Q: The target is an Hpt domain-containing protein from a Campylobacteraceae bacterium.

Target sequence: MKIDIESLAAKLGFENEEVAMLLEMFLETAHASMQALKVAIEMDDFDAIREHAHSIKGSAANLTLEPLYLAAKTLEEAAKAQQAIDYMQHYAQLEALISEISVPEVI

Starting nanobody, numbered sequentially: QVQLQESGGGLVQAGGSLRLSCVASGRTSDIPLIVWFRQAPGKERKFVAAIINGATSYAESVKGRFTISRDNAKNTVHLQMNSLKPEDTAVYYCHSNDLVEDQDYWGKGTQVTVSS

The predicted pose of the binder on its target:
């Protein structure tokens, strides 16, 4: 997903530099959760899928990253209900959203 | 509705230590992002430290002296402040945001005073 740093900073009550730093922290933890999520999907471990999707959903909500929040929520709810969906396709959608996040360097 | 409450402030000599706590209570039990700010008299509020899940970051002025940590069992985030300086004197606030409620949450603040 694309990030408008000024809009996000105003919404969160931070300066642009602070938002850039929070986004870097988010990406670090999100990448770790995505790795664990992929393993959980490969193992058909619904409790682990729900757990890791929940982690991404929560931090996305705190940073007001709505597309990520919604995508993670869908995956969490499907896993909680043990629905027969294409979990790897939903994982790929999450990965694409996260990969489009770029943190501008502060000059 | 989420409520944040700071505690652990006080008066300390330069070089001393304090441990601040931010307790989250209310409907949400999982707040991945907590940010500490501080505001000195007559100055703007400034970032101090943040924690998102397991990742942490610090303002340059406090790196190596302050440590932020989380106790999820108690919905509490701590700010361990070591090697305190008079420049650290401020009211310290914890802060979070919630997309679902479209709200930001601030504590009432805890005073930290560092005497030289």
């Amino acid at each position: 997903m694309k990030i408008d740093i000024e809009s996000l900073a105003a919404k969160l009550g931070f300066e642009n530099e602070e938002v850039a730093m929070l986004l870097e922290m988010f990406l670090e933890t999100a990448h770790a959760s995505m790795q664990a999520l992929k393993v959980a999907i490969e193992m058909d471990d619904f409790d682990a899928i729900r757990e890791h999707a929940h982690s991404i959903k929560g931090s996305a909500a705190n940073l007001t990253l709505e597309p990520l929040y919604l995508a993670a929520k869908t995956l969490e709810e499907a896993a909680k209900a043990q629905q027969a969906i294409d979990y790897m396709q939903h994982y790929a959608q999450l990965e694409a959203l996260i990969s489009e996040i770029s943190v501008p360097e502060v000059i | 509705q989420v409520q944040l409450q700071e505690s652990g402030g006080g008066l300390v000599q330069a070089g001393g230590s304090l441990r601040l706590s931010c307790v989250a209570s209310g409907r949400t039990s999982d707040i991945p992002l907590i940010v500490w700010f501080r505001q000195a008299p007559g100055k703007e509020r400034k970032f101090v430290a943040a924690i998102i899940n397991g990742a942490t970051s610090y303002a340059e002025s406090v790196k190596g002296r302050f440590t932020i940590s989380r106790d999820n069992a108690k919905n509490t985030v701590h700010l361990q402040m070591n090697s305190l300086k008079p420049e650290d004197t401020a009211v310290y606030y914890c802060h979070s945001n919630d997309l679902v409620e479209d709200q930001d949450y601030w504590g009432k603040g805890t005073q930290v005073t560092v005497s030289s």

A: All structures and outcomes here are computed predictions, not measurements.

Q: What does Ser57Arg, in the binder's CDR2, do?

A: It gives a predicted gain and becomes the baseline. Serine rests against the target's Met21 and Met25. Arginine keeps both contacts and adds a salt bridge to Glu28, probably because its long stem can lie along the methionines while its charged tip reaches the acid.

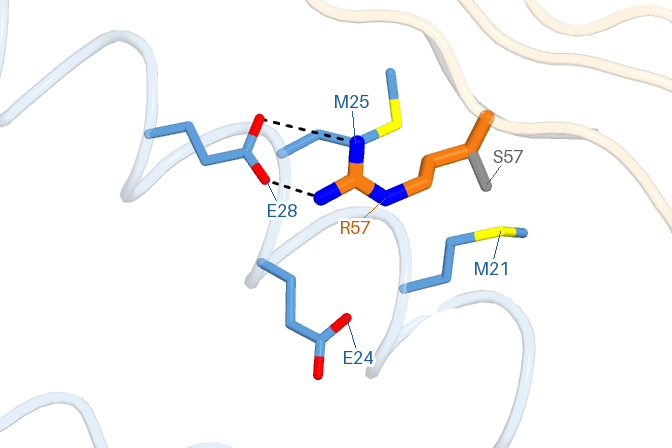
Ser57Arg beside target Met21, Met25 and Glu28, with the old side chain gray, the new one orange and target residues blue. Here and below, any dashes link polar atoms that lie close in one sampled model; the text follows the consensus of the predictions, so the two can differ.

Q: What about Arg57Leu at the same position?

A: That is a large predicted loss. Leucine could suit methionines but cannot pair with target Glu28, and the binder no longer has a reliable modelled position.

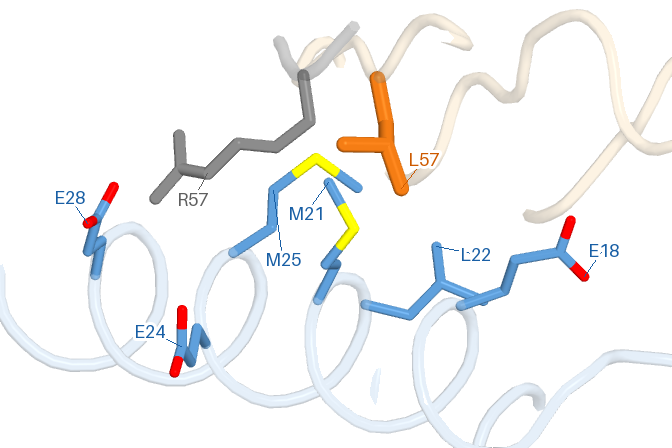
Arg57Leu near target Met21, Met25 and Glu28.

Q: And Ile51Arg and Arg57Phe in CDR2, with Ser96Ala in CDR3?

A: The combination is computed to be highly unfavorable. Binder Ile51 and Ser96 only graze target Met25 and Asn62, respectively, while Arg57 holds the salt bridge. No dependable complex emerges, and the three effects cannot be separated.

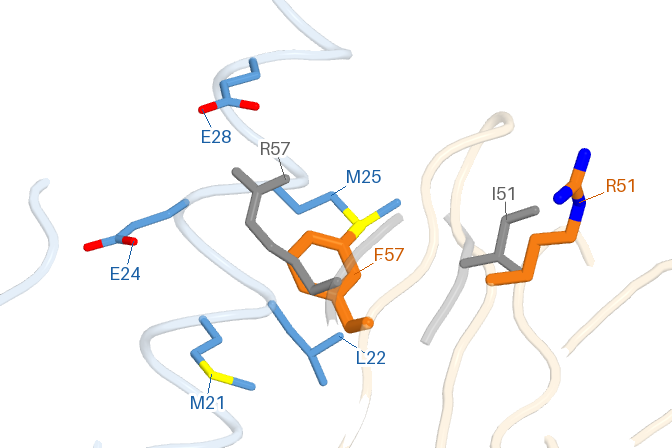
Arg57Phe and Ile51Arg near target Met21, Met25 and Glu28.

Q: How does Arg57Tyr fare alone?

A: It is far less likely to bind, by the model, and its placement is uncertain. Tyrosine lacks the charge to pair with target Glu28, but so does the original serine, so its rigid bulk may also fit poorly.

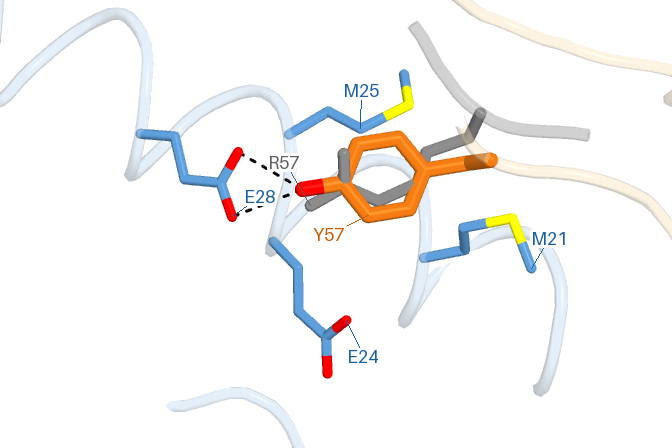
Arg57Tyr beside target Met21, Met25 and Glu28.

Q: Suppose Arg57Asp comes with Asp98Ser and Leu99Glu in CDR3?

A: That is predicted to weaken binding greatly. In the baseline, binder Asp98 brushes target Ala61 and Asn62, and Leu99 lies against target Ala61, Thr64, Glu66 and Tyr69. The new acids could be repelled by target Glu28 and Glu66, though there is no trustworthy structure to confirm it.

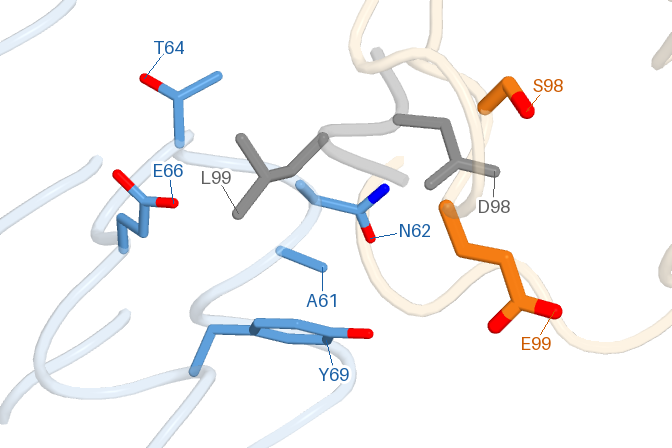
Leu99Glu and Asp98Ser, overlaid on the earlier pose, near target Ala61, Asn62, Glu66 and Tyr69.

Q: What happens with Gly54Leu in CDR2?

A: Predicted binding is about the same, so the baseline stays. Glycine hardly reaches target Thr29, and leucine finds no lasting partner.

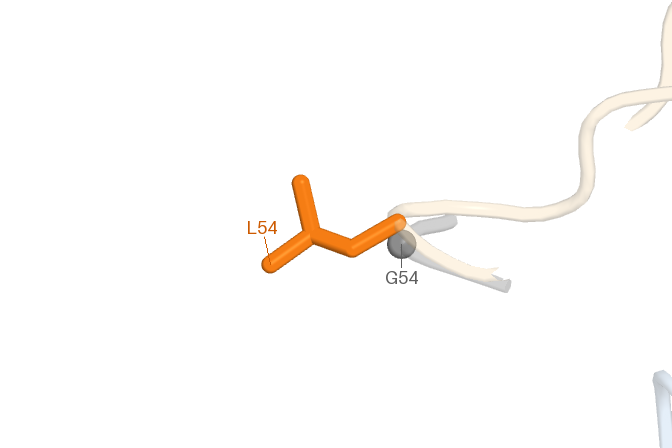
Gly54Leu, with no target residue close enough to draw.

Q: Take Leu33His in CDR1, with Ser96Asn and Leu99Tyr.

A: This trial brings a predicted loss. Binder Leu33 sits against target Asn62 and Leu63, with a backbone hydrogen bond to Asn62. Replacing it and Leu99 with more polar rings may disturb two snug patches, but the new contacts are too uncertain to tell.

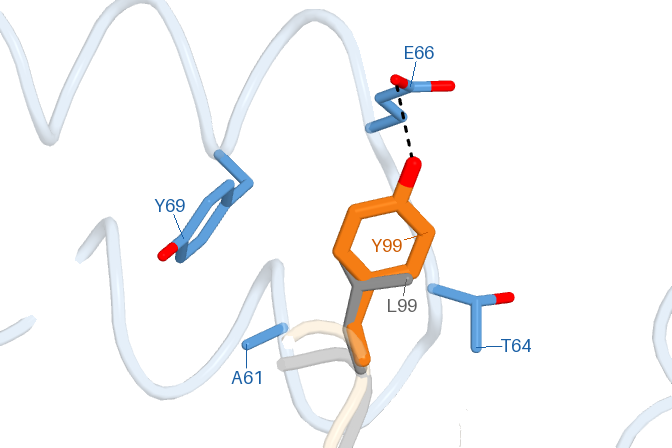
Leu99Tyr among target Ala61, Thr64, Glu66 and Tyr69.

Q: What does Pro32His do in CDR1?

A: It is predicted to strengthen binding greatly, and joins Arg57 in the baseline. Proline touches target Gly58, Ser59 and Asn62. Histidine stays against Gly58 and Ser59, and its backbone hydrogen-bonds to Asn62. Proline has no amide hydrogen and restricts the loop, so the benefit may come from the backbone as much as from the new ring.

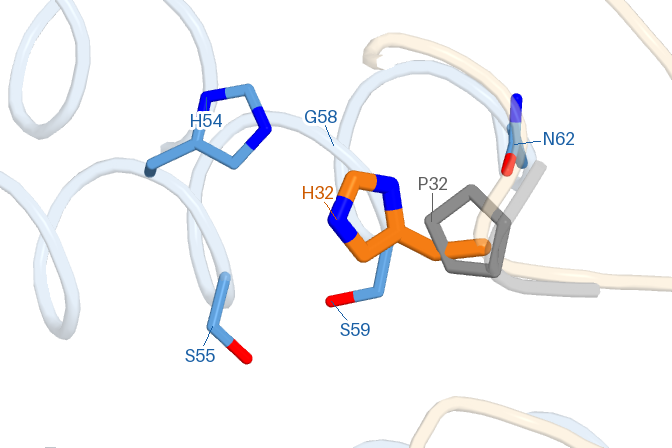
Pro32His beside target Gly58, Ser59 and Asn62.

Q: And Asn53Leu in CDR2?

A: The substitution is computed to be unfavorable. Asparagine touches target Thr29 and hydrogen-bonds to Ser55. Leucine touches both but cannot make that bond, which plausibly explains the cost.

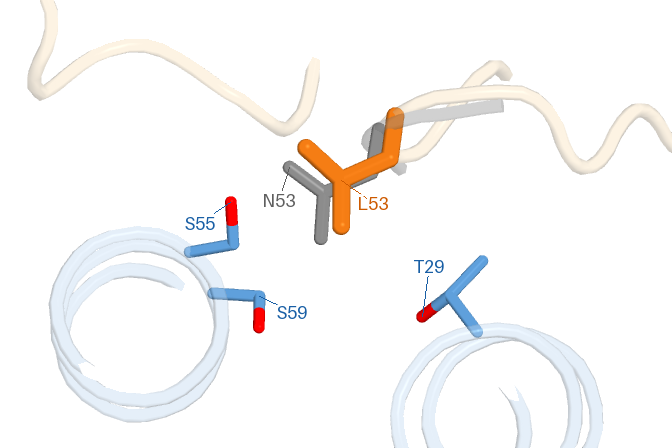
Asn53Leu near target Thr29, Ser55 and Ser59.

Q: What follows from Leu99Ala?

A: The design is less likely to bind, by the model. Alanine keeps the backbone hydrogen bond with target Ala61 and contact with Thr64, but gives up packing against Ala61, Glu66 and Tyr69. Binder Asn97 gains a bond to the backbone of target Asn62, apparently too little to replace leucine's nonpolar surface.

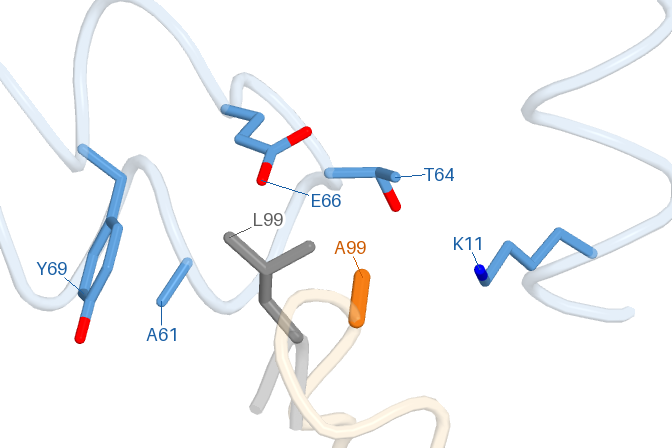
Leu99Ala among target Ala61, Thr64, Glu66 and Tyr69.

Q: How about Ser29Thr in CDR1, with Ser96Phe and Asn97Ser in CDR3?

A: Together they are predicted to weaken binding. Binder position 29 loses its backbone hydrogen bond to target His54, and position 97 leaves target Leu12. Those losses may outweigh the additions: Phe96 meets target Asn62, Ser97 bonds to that residue's backbone, and binder Val35 reaches target Leu22.

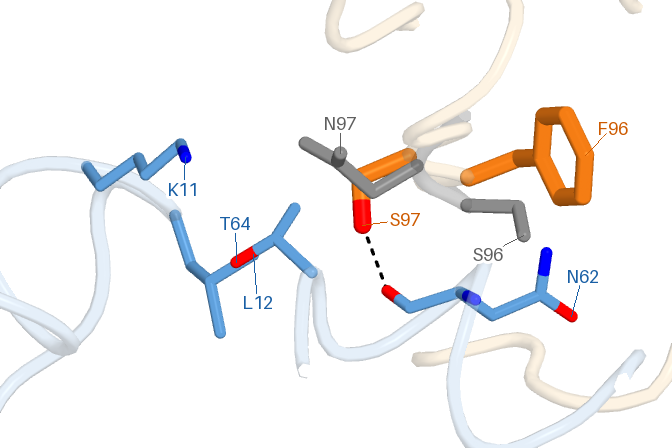
Asn97Ser and Ser96Phe near target Leu12 and Asn62.

Q: What of His32Tyr, Gly54Asn and Arg57His?

A: The result is a large predicted loss. Tyr32 keeps the backbone bond to target Asn62 but shifts from Ser59 toward His54 and Ser55, and binder position 54 still only skims target Thr29. His57 retains the methionine contacts without the Glu28 salt bridge, a likely contributor that this trial does not isolate.

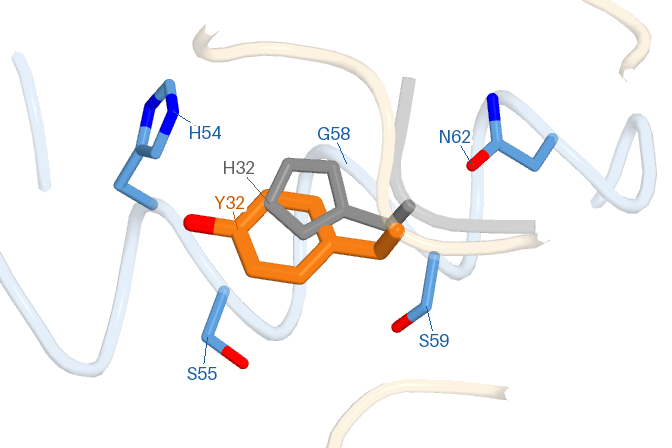
His32Tyr beside target His54, Ser55, Gly58 and Asn62.

Q: And His32Asp and Ile51Met, with Asp102Trp in CDR3?

A: That set is computed to be strongly unfavorable. Asp32 keeps the backbone bond but no longer covers target Gly58 and Ser59, while Met51 remains marginal. Trp102 settles against target Lys11, which aspartate only grazes, and Glu66. Elsewhere, binder Leu99 loses target Glu66 and binder Ile52 gains target Leu63. The lost packing may matter more than the new.

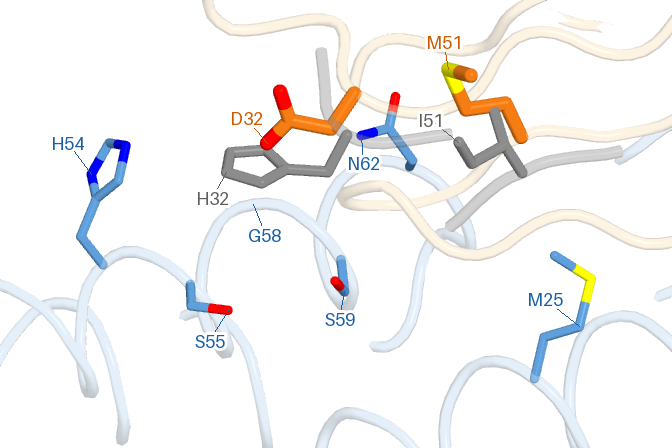
His32Asp and Ile51Met with target Met25, Gly58, Ser59 and Asn62.

Q: Does Asp104Asn in CDR3 change anything?

A: It is computed to be roughly neutral and is not kept. Aspartate has no stable partner, whereas asparagine can donate a hydrogen bond and does so to the backbone of target Lys11. That bond brings no evident benefit.

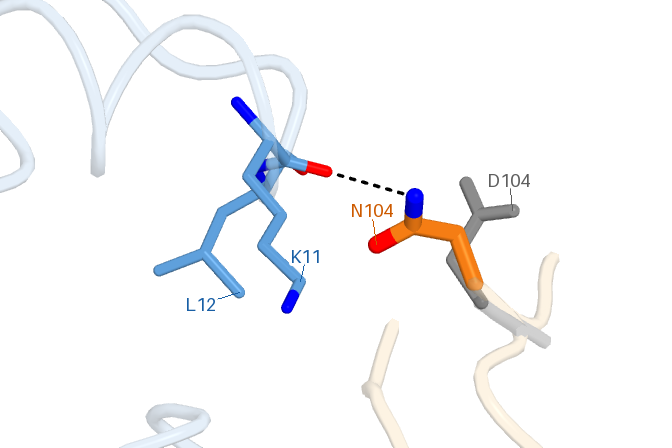
Asp104Asn near target Lys11 and Leu12.

Q: What if Ile52Leu in CDR2 accompanies Asn53Leu and Asp104Asn?

A: The trio is computed to be favorable, and all three enter the baseline. Leu52 stays against target Met25 and Phe26 while trading Leu22 for Ser59. Leu53 again swaps its bond to target Ser55 for packing, and Asn104 again bonds to target Lys11. Binder Asp30 also gains a salt bridge to target Lys57, and binder Asn97 a bond to the backbone of target Asn62. Given the earlier single trials, Ile52Leu may be responsible, but it is never tried alone and the substitutions may depend on one another.

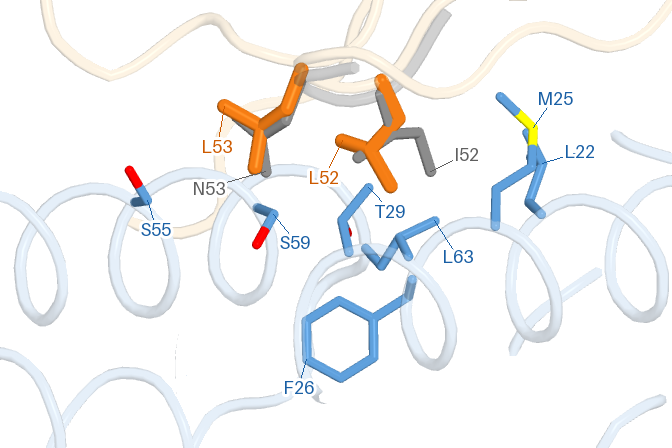
Ile52Leu and Asn53Leu among target Met25, Phe26, Thr29, Ser55 and Ser59.

Q: How does Ala50Lys in CDR2 turn out?

A: It is predicted to weaken binding sharply. Alanine fits against target Met25, whereas the lysine variant has no convincing docked arrangement. A long, charged side chain probably has no room at this nonpolar spot.

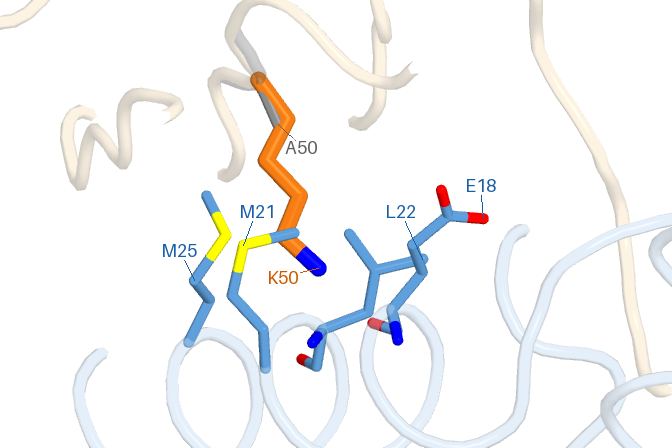
Ala50Lys, overlaid on the earlier pose, near target Met21, Leu22 and Met25.

Q: What about Ser29Asp?

A: The prediction is essentially unchanged, and serine stays. Both residues bond to target His54 through their backbone, which may be why the swap matters little.

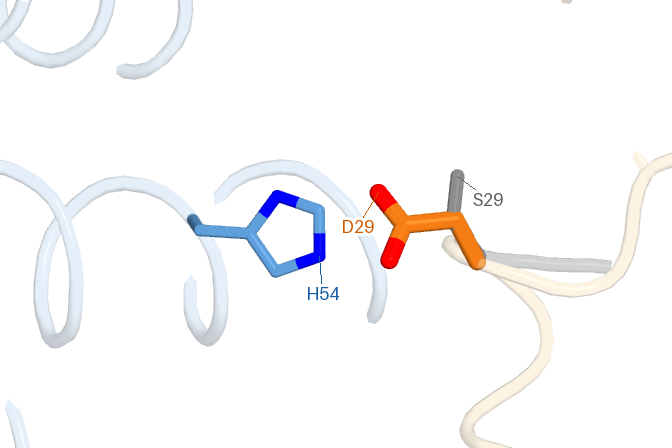
Ser29Asp beside target His54.

Q: And Ile31Val in CDR1?

A: There is no clear predicted gain or loss, so the baseline stands. Either residue only brushes target Asn62, leaving little contact for the shorter side chain to lose.

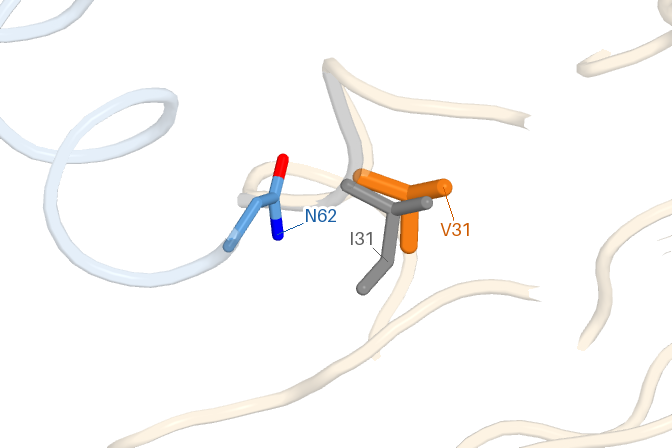
Ile31Val beside target Asn62.

Q: Which design comes out best overall?

A: The one carrying Pro32His, Ile52Leu, Asn53Leu, Ser57Arg and Asp104Asn. By the model, it is far more likely to bind than the start, and its interface is confidently predicted.

Final sequence: QVQLQESGGGLVQAGGSLRLSCVASGRTSDIHLIVWFRQAPGKERKFVAAILLGATRYAESVKGRFTISRDNAKNTVHLQMNSLKPEDTAVYYCHSNDLVEDQNYWGKGTQVTVSS

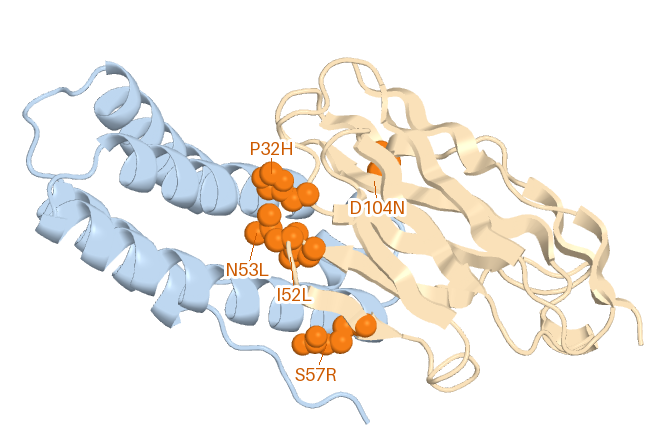
The final complex, with the target pale blue, the binder pale orange and the changed side chains as orange spheres.

Q: So what does this target want from a binder?

A: Around target Met21, Met25 and Phe26, the predictions favor nonpolar packing, with a small Ala50, Leu52 alongside Leu53, and an Arg57 that also reaches target Glu28. Near target Gly58 and Asn62, they favor histidine at binder position 32, with backbone bonds to Asn62 from binder Asp30, His32, Leu33 and Asn97. Leucine suits position 99, where it spans target Ala61 to Tyr69. The binder's Phe37 and His95 cover target Phe14, and its Phe47 meets target Glu18 and Met21, though no trial varies these.

The predictions argue against leucine or tyrosine at 57, lysine at 50, alanine at 99, and Asn53Leu on its own. The single substitutions at peripheral positions 31 and 54 offer little, and one extra hydrogen bond does not guarantee a predicted gain.